Q: The target is a bacterial carrier domain-containing protein: MITERLKKVILGELNLDDYYFQDSTTANLVPGWDSLKHIAILASIEKEYGIRFKSLEVIRLKNLGQLQELVARKVEEESERKGE

The starting binder is an antibody Fv: VH: EVQLLESGGGLVQPGGSLRLSCAASGFTIRSYVMSWVRQAPGKGLEWVSSINGGNGATYYADSVKGRFTISRDNSKNTLYLQMNSLRAEDTAVYYCARIIIKKKGQKSGTDVWGQGTTVTVSS VL: QAVLTQPASLSASPGASASLTCTLRSGISVGDVSIYWYQQKPGSPPQYLLRYYSDSKKQQGSGVPSRFSGSKDASANAGILLISGLQSEDEADYYCMIRVNIALVFGGGTKLTVL

Computed backbone of the complex, before any changes:
Amino acid sequence: MITERLKKVILGELNLDDYYFQDSTTANLVPGWDSLKHIAILASIEKEYGIRFKSLEVIRLKNLGQLQELVARKVEEESERKGE
Amino acid sequence: EVQLLESGGGLVQPGGSLRLSCAASGFTIRSYVMSWVRQAPGKGLEWVSSINGGNGATYYADSVKGRFTISRDNSKNTLYLQMNSLRAEDTAVYYCARIIIKKKGQKSGTDVWGQGTTVTVSS
Amino acid sequence: QAVLTQPASLSASPGASASLTCTLRSGISVGDVSIYWYQQKPGSPPQYLLRYYSDSKKQQGSGVPSRFSGSKDASANAGILLISGLQSEDEADYYCMIRVNIALVFGGGTKLTVL
């Protein structure tokens, strides 16, 4: 399930008050989520979480559930790096 | 001034086909998610299908998947529903609708619904 | 198992209040969704009444009187449409709806009788 933190970033970029996301939701099913917004949303997620996506990681994403999993993984990697 | 007008309903035999049209005026369907919702005689509302007017992404109820195809022609500002392999249980009034999606800061708004077009599947 | 469950009928007197419930099945929390409400009179298409997600995230339909309001009962996992000051013209069928992606899920409807 997508966290409230991730949901808020996405809704903020799309200027939506609410939208019920599922793990299976794809970007093309979300109103206003075009290619320009896709770039902006990913950049905003990077800023919000203090992480960086690799292009291959982004290209492999199929749905919002996978995006949430990727965010969680990148946050853990960043936490481990800083703990050193 | 904002209107949806359905057409193309009628009487058809089981296994037959019909194509419904929905002409939109006063707004551009390309900017919205457009939907078909049906209502069998004496029954409740049942969502049939939706399309993202911009990118053309579609989604279908399980009861019609593989038999119905939603599409749009943005140059004609018109929504379509191609219905194939019709069954008696497809008998209903079919509504075309623009269902509201709440924008941040928006205080009021409304759906737009057509008056419906009747499909009767009977031998 | 229906996704949204509404009582089939409800009766109330003119001037009174009616509380119409829309219960979500197990697996969907009412706190996670906007509940949309529609009124339908015989021979007419449905009319959008309002959306309720929370007190800070709600919307009244254009021209819909303030005596129609939405709320939620989290303990019952239900959305609620409250109609206060009932008038004879409020006699209608009422549907709740939730949006899942671009799919819509309707309740079975409640027939409100004003006696």

Where do they meet?

A: Mostly along the target's loop residues from Asn15 to Pro31, including acidic Asp17 and Asp18 and aromatic Tyr19 and Tyr20. All structures and binding outcomes here are computed, not measured. HC and LC mark the binder's heavy and light chains, each numbered sequentially; unlabelled residues belong to the target.

Q: Any binding benefit from HC Ile101Tyr + Lys102Val + Lys104Arg in the first round?

A: Yes, a predicted benefit, so this becomes the working design. In CDR-H3, HC Tyr101 reaches Tyr19 as well as Pro31, and HC Arg104 adds contact with Leu16. HC Val102 gives up a salt bridge to Asp17 but keeps the backbone hydrogen bond and packing. No single edit can take the credit.

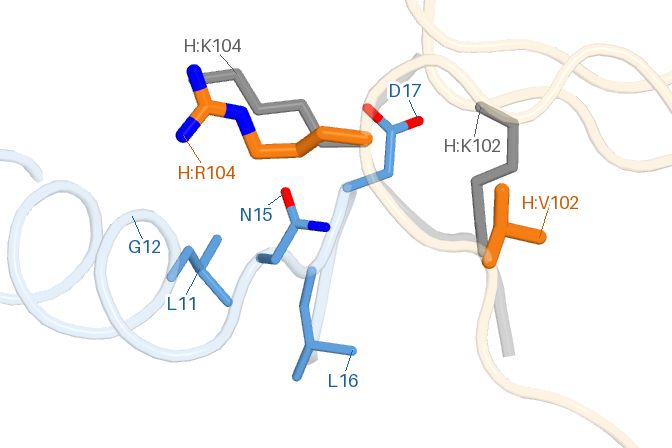
HC Lys104Arg and Lys102Val near Asn15, Leu16 and Asp17, with old side chains gray, new ones orange and target residues blue. Here and below, any dashes link polar atoms that lie close in one sampled model; the discussion ignores those that don't recur across predictions.

Q: Should I worry about HC Lys103Ala + LC Arg51Tyr + LC Lys57Arg?

A: Yes, binding is predicted to worsen greatly. No reliable pose emerges, so the new contacts are unknown. Tyrosine cannot replace the salt bridge from framework residue LC Arg51 to Asp17, which is one plausible cause.

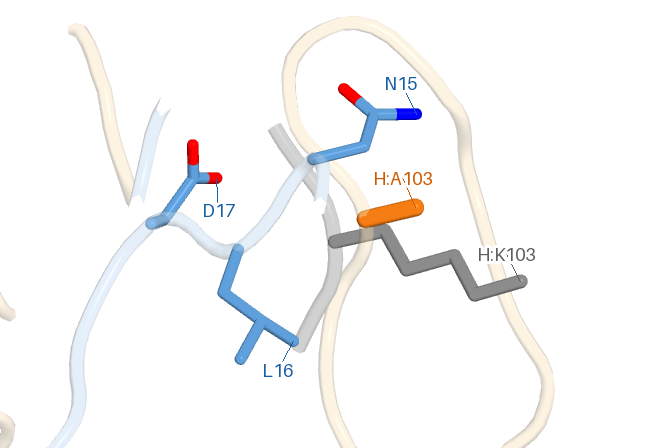
HC Lys103Ala beside Asn15, Leu16 and Asp17.

Q: Would you keep HC Gly53Asp + Arg104Lys or drop it?

A: Keep it as the working design; modelled binding improves. Where glycine has no steady contact, HC Asp53 in CDR-H2 rests against Pro31 and hydrogen-bonds to the Gly32 backbone. HC Val33 also gains Pro31, and HC Asn52 bonds to the Val30 backbone. HC Lys104 packs less on Asn15 but keeps their backbone bond. The broader grip around Pro31 may explain the gain.

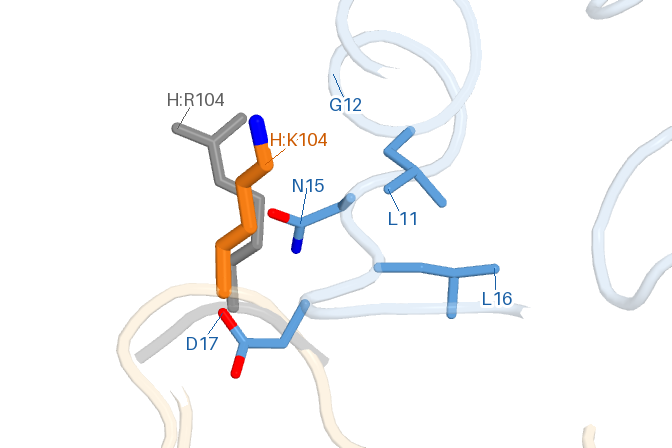
HC Arg104Lys near Leu11, Asn15 and Leu16.

Q: Tell me what HC Tyr101Thr + LC Asp32Thr + LC Arg51His does to affinity.

A: It lowers predicted affinity sharply. The small HC Thr101 loses Tyr19 and Pro31, LC Thr32 trades Tyr20 packing for a backbone hydrogen bond to Lys7, and LC His51 loses the Asp17 salt bridge. Any of these losses could contribute.

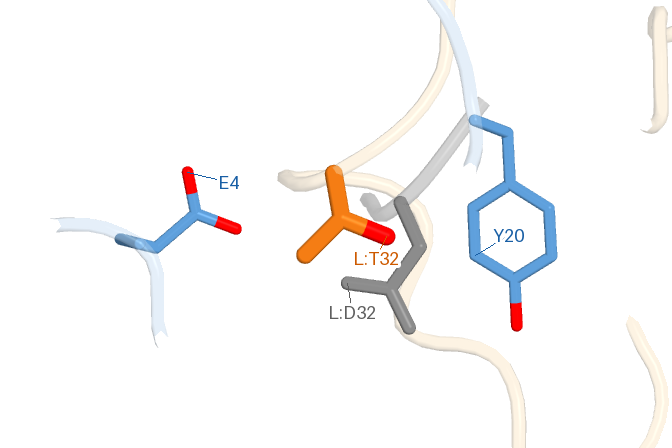
LC Asp32Thr with Glu4 and Tyr20.

Q: Any benefit from HC Asn55Tyr + LC Tyr53Asn?

A: None; it's a predicted liability. HC Tyr55 abandons the hydrogen bond to the Asn28 backbone and reaches Asp34 and Ser35 instead. In CDR-L2, LC Asn53 replaces packing against Asp18 with a hydrogen bond, while LC Arg51 stops packing against Asp17. The new contacts apparently fail to repay the old.

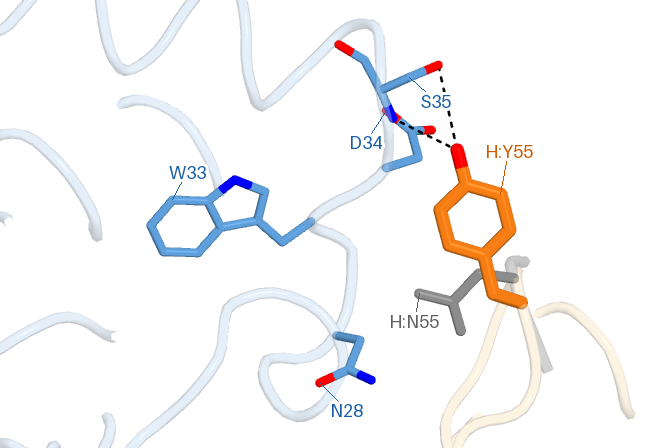
HC Asn55Tyr among Asn28, Trp33, Asp34 and Ser35.

Q: Is HC Lys104Arg + LC Asn101Asp anything to worry about?

A: Yes, predicted binding weakens. HC Arg104 adds Asn15 packing, and LC Asp101 in CDR-L3 adds hydrogen bonds to Tyr19 and Tyr20, though LC Lys57 loses its bond to the Asp17 backbone. These contacts don't readily explain the decline; extra negative charge may suit this acidic loop poorly.

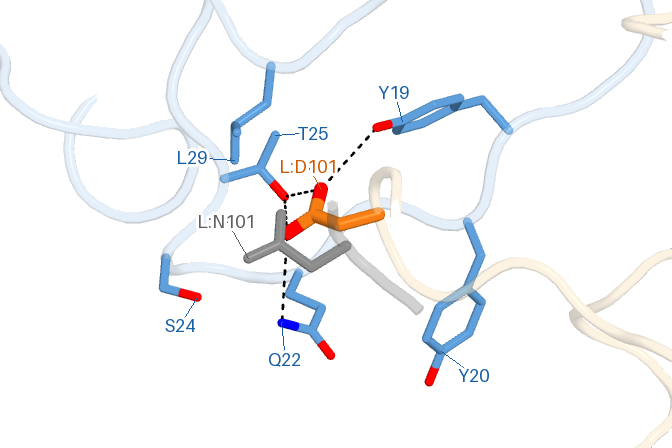
LC Asn101Asp near Tyr19, Tyr20 and Thr25.

Q: Keep or drop HC Lys103Trp + LC Arg99Trp?

A: Drop it; computed binding suffers. HC Trp103 lies against Asn15 and Leu16, which lysine only grazes, while LC Trp99, like the arginine, hardly reaches Tyr20. HC Tyr101 shifts from Tyr19 to Leu16, so the added bulk may disturb neighbouring packing.

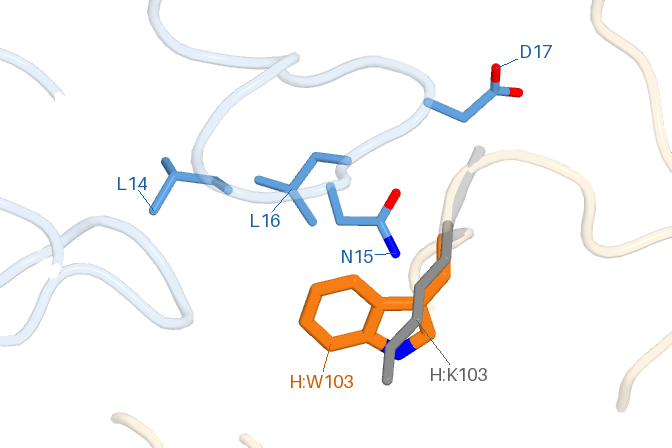
HC Lys103Trp beside Leu14, Asn15, Leu16 and Asp17.

Q: What does LC Ile28Trp + Lys58Asn + Asn101Ser do to affinity?

A: It lowers it greatly in the prediction. LC Trp28 gains Tyr20 packing, but LC Asn58 loses a marginal contact with Asp17, and LC Ser101 exchanges Thr25 for bonds to the Tyr20 and Leu29 backbones. Packing also disappears between HC Lys104 and Leu16, and between LC Arg51 and Asp17. The blame can't be divided.

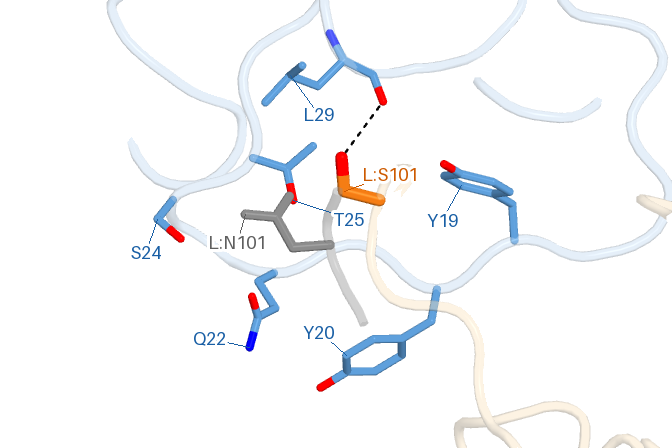
LC Asn101Ser near Tyr19, Tyr20, Thr25 and Leu29.

Q: Any benefit from HC Lys103Tyr alone?

A: None; modelled binding is worse. The ring makes firmer contact with Leu16 than lysine does, and HC Lys104 gains packing against Asp17 while LC Arg51 loses it. As with tryptophan, an aromatic here seems to rearrange its neighbours unhelpfully.

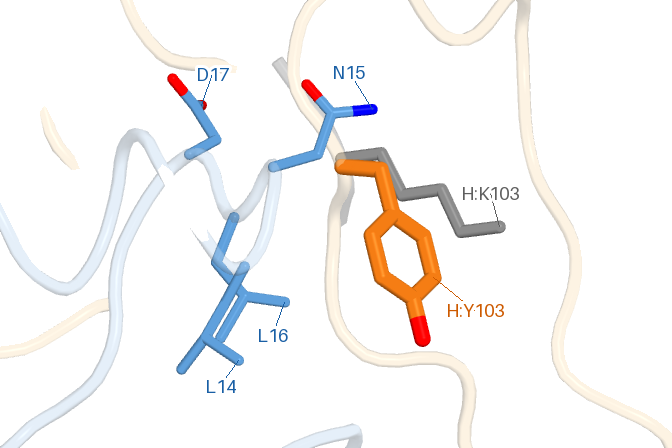
HC Lys103Tyr beside Asn15, Leu16 and Asp17.

Q: Should LC Asp32Val + Arg51Ser worry me?

A: Yes, binding is expected to fall steeply. LC Val32 keeps the Tyr20 contact, but LC Ser51 no longer holds Asp17, and HC Lys104 loses Leu16. Short, neutral serine cannot form the salt bridge, making that the likelier cause.

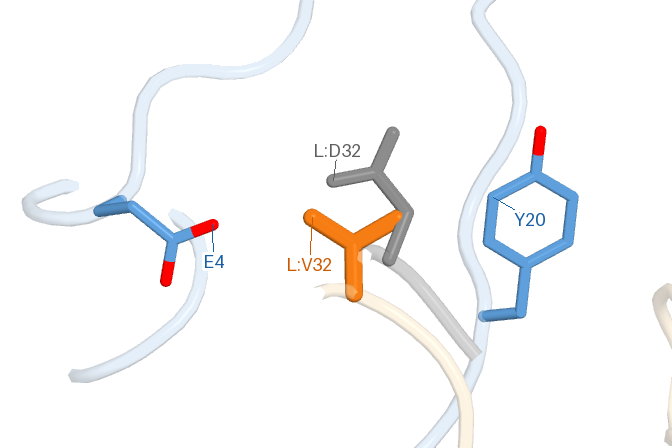
LC Asp32Val with Glu4 and Tyr20.

Q: Would you keep HC Tyr101Ile?

A: Keep it; predicted binding improves, and the working design returns to isoleucine here. HC Ile101 holds Pro31 and releases Tyr19, which now packs against LC Arg99 and hydrogen-bonds to the LC Ile102 backbone. HC Lys104 also reaches Leu11 in the target's helix. The smaller side chain probably leaves the light chain room to engage Tyr19.

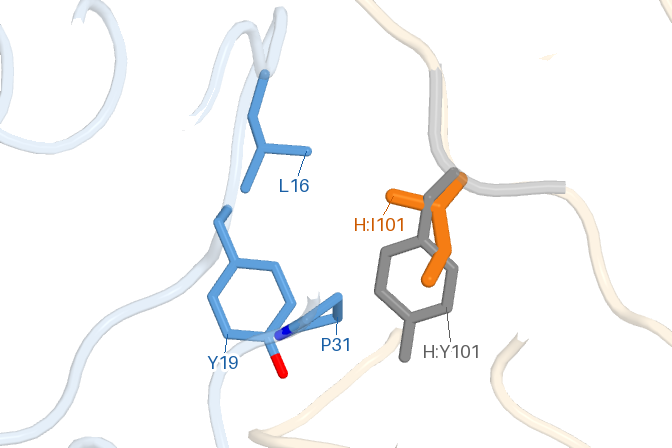
HC Tyr101Ile among Leu16, Tyr19 and Pro31.

Q: Tell me what HC Asn55Ser + LC Val100Ile does to affinity.

A: It leaves predicted affinity about unchanged, so the working design stands. HC Ser55 preserves the hydrogen bond to the Asn28 backbone and adds some packing, while LC Ile100 covers Tyr20 and Gln22 as valine does. Both retain the original chemistry.

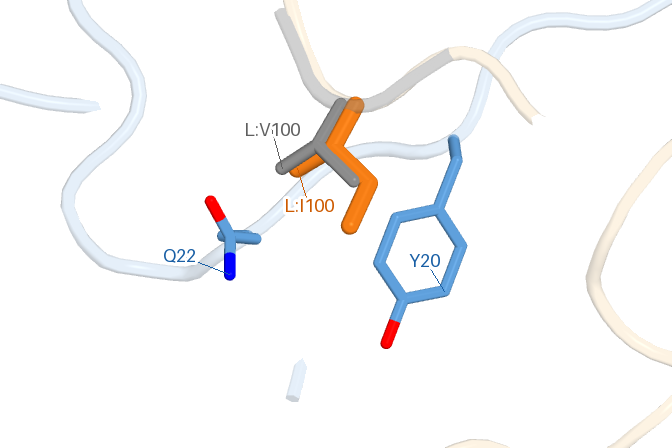
LC Val100Ile beside Tyr20 and Gln22.

Q: Any benefit from HC Ile101Leu + HC Gly105Leu + LC Tyr53Asn?

A: None; it's a large predicted liability. HC Leu101 adds Leu16 to its Pro31 contact, but HC Leu105 only brushes Asn15, and LC Asn53 nearly lets go of Asp18. HC Lys104 loses packing against Leu11 and Asn15. Removing a flexible glycine or the tyrosine ring could be responsible.

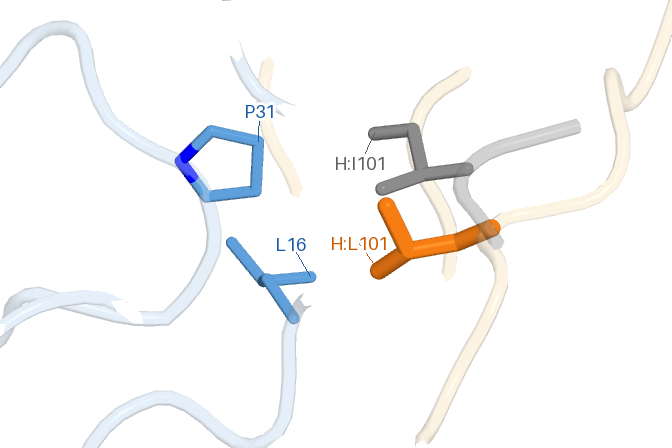
HC Ile101Leu with Leu16 and Pro31.

Q: Should I worry about HC Lys104Arg alone?

A: No, it seems to leave modelled binding alone, and lysine stays. Arginine touches Gly12 instead of Leu11, keeping the Asn15 and Leu16 packing and the backbone bond to Asn15. Either long, basic side chain appears to serve.

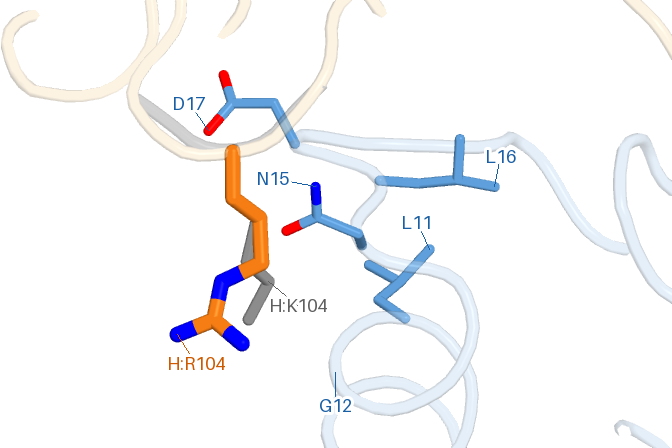
HC Lys104Arg near Leu11, Gly12, Asn15 and Leu16.

Q: Keep or drop LC Ser34Thr?

A: Drop it; predicted binding suffers badly. This CDR-L1 serine hydrogen-bonds to Asp18, whereas threonine scarcely touches it. HC Val102 and HC Lys104 lose packing too. Threonine still has a hydroxyl, so its extra methyl may spoil a tight geometry.

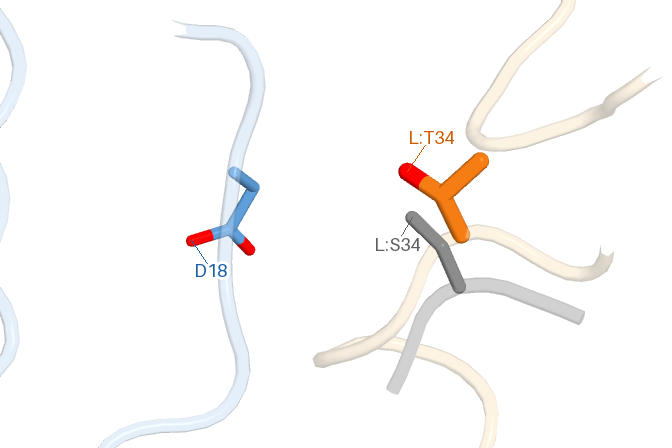
LC Ser34Thr beside Asp18.

Q: What does HC Val102Leu + LC Val100Lys + LC Ile102Arg do to affinity?

A: It lowers predicted affinity sharply, leaving no trustworthy pose to inspect. In the working design, HC Val102 meets Asp17, LC Val100 covers Tyr20 and Gln22, and LC Ile102 covers Leu29 and Pro31. Long, charged side chains may fit those two light-chain packing sites poorly.

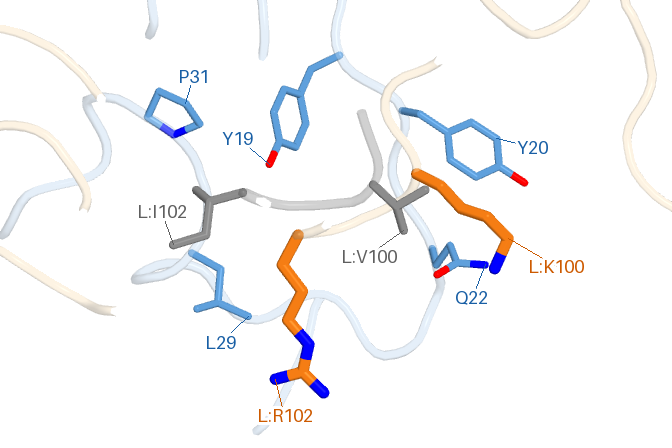
LC Ile102Arg and Val100Lys near Tyr20, Gln22, Leu29 and Pro31.

Q: Which design ranks best overall?

A: The working design from round eleven: VH: EVQLLESGGGLVQPGGSLRLSCAASGFTIRSYVMSWVRQAPGKGLEWVSSINDGNGATYYADSVKGRFTISRDNSKNTLYLQMNSLRAEDTAVYYCARIIIVKKGQKSGTDVWGQGTTVTVSS VL: QAVLTQPASLSASPGASASLTCTLRSGISVGDVSIYWYQQKPGSPPQYLLRYYSDSKKQQGSGVPSRFSGSKDASANAGILLISGLQSEDEADYYCMIRVNIALVFGGGTKLTVL

It differs from the start only by HC Gly53Asp + Lys102Val, neither of which is assessed alone. Its predicted binding is far better, with moderate confidence in the modelled interface.

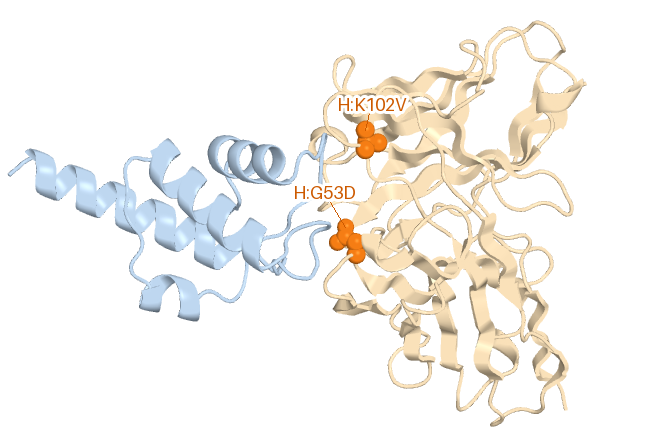
The final complex, with the target pale blue, the binder pale orange and side chains that differ from the start as orange spheres.

Q: So what does this target want from a binder?

A: The predictions favor basic partners for Asp17, at LC Arg51 and LC Lys57, and a small hydroxyl and an aromatic ring for Asp18, at LC Ser34 and LC Tyr53. They favor backbone pairing with Asp17 and Asn15 through HC Val102 and a lysine or arginine at HC 104. Aliphatic side chains at HC 101, LC 100 and LC 102 suit the surface formed by Tyr20, Leu29 and Pro31. Short polar ones supply hydrogen bonds: HC Asp53 to Gly32, asparagine or serine at HC 55 to Asn28, and LC Asn101 to Thr25.

Single edits argue against threonine at LC 34 and tyrosine at HC 101 or 103. Combined edits suggest, less certainly, avoiding replacements of LC Arg51 or LC Tyr53 and new charges at LC 100 to 102. Preserving the network around Asp17 and Asp18 appears to matter more than adding contacts.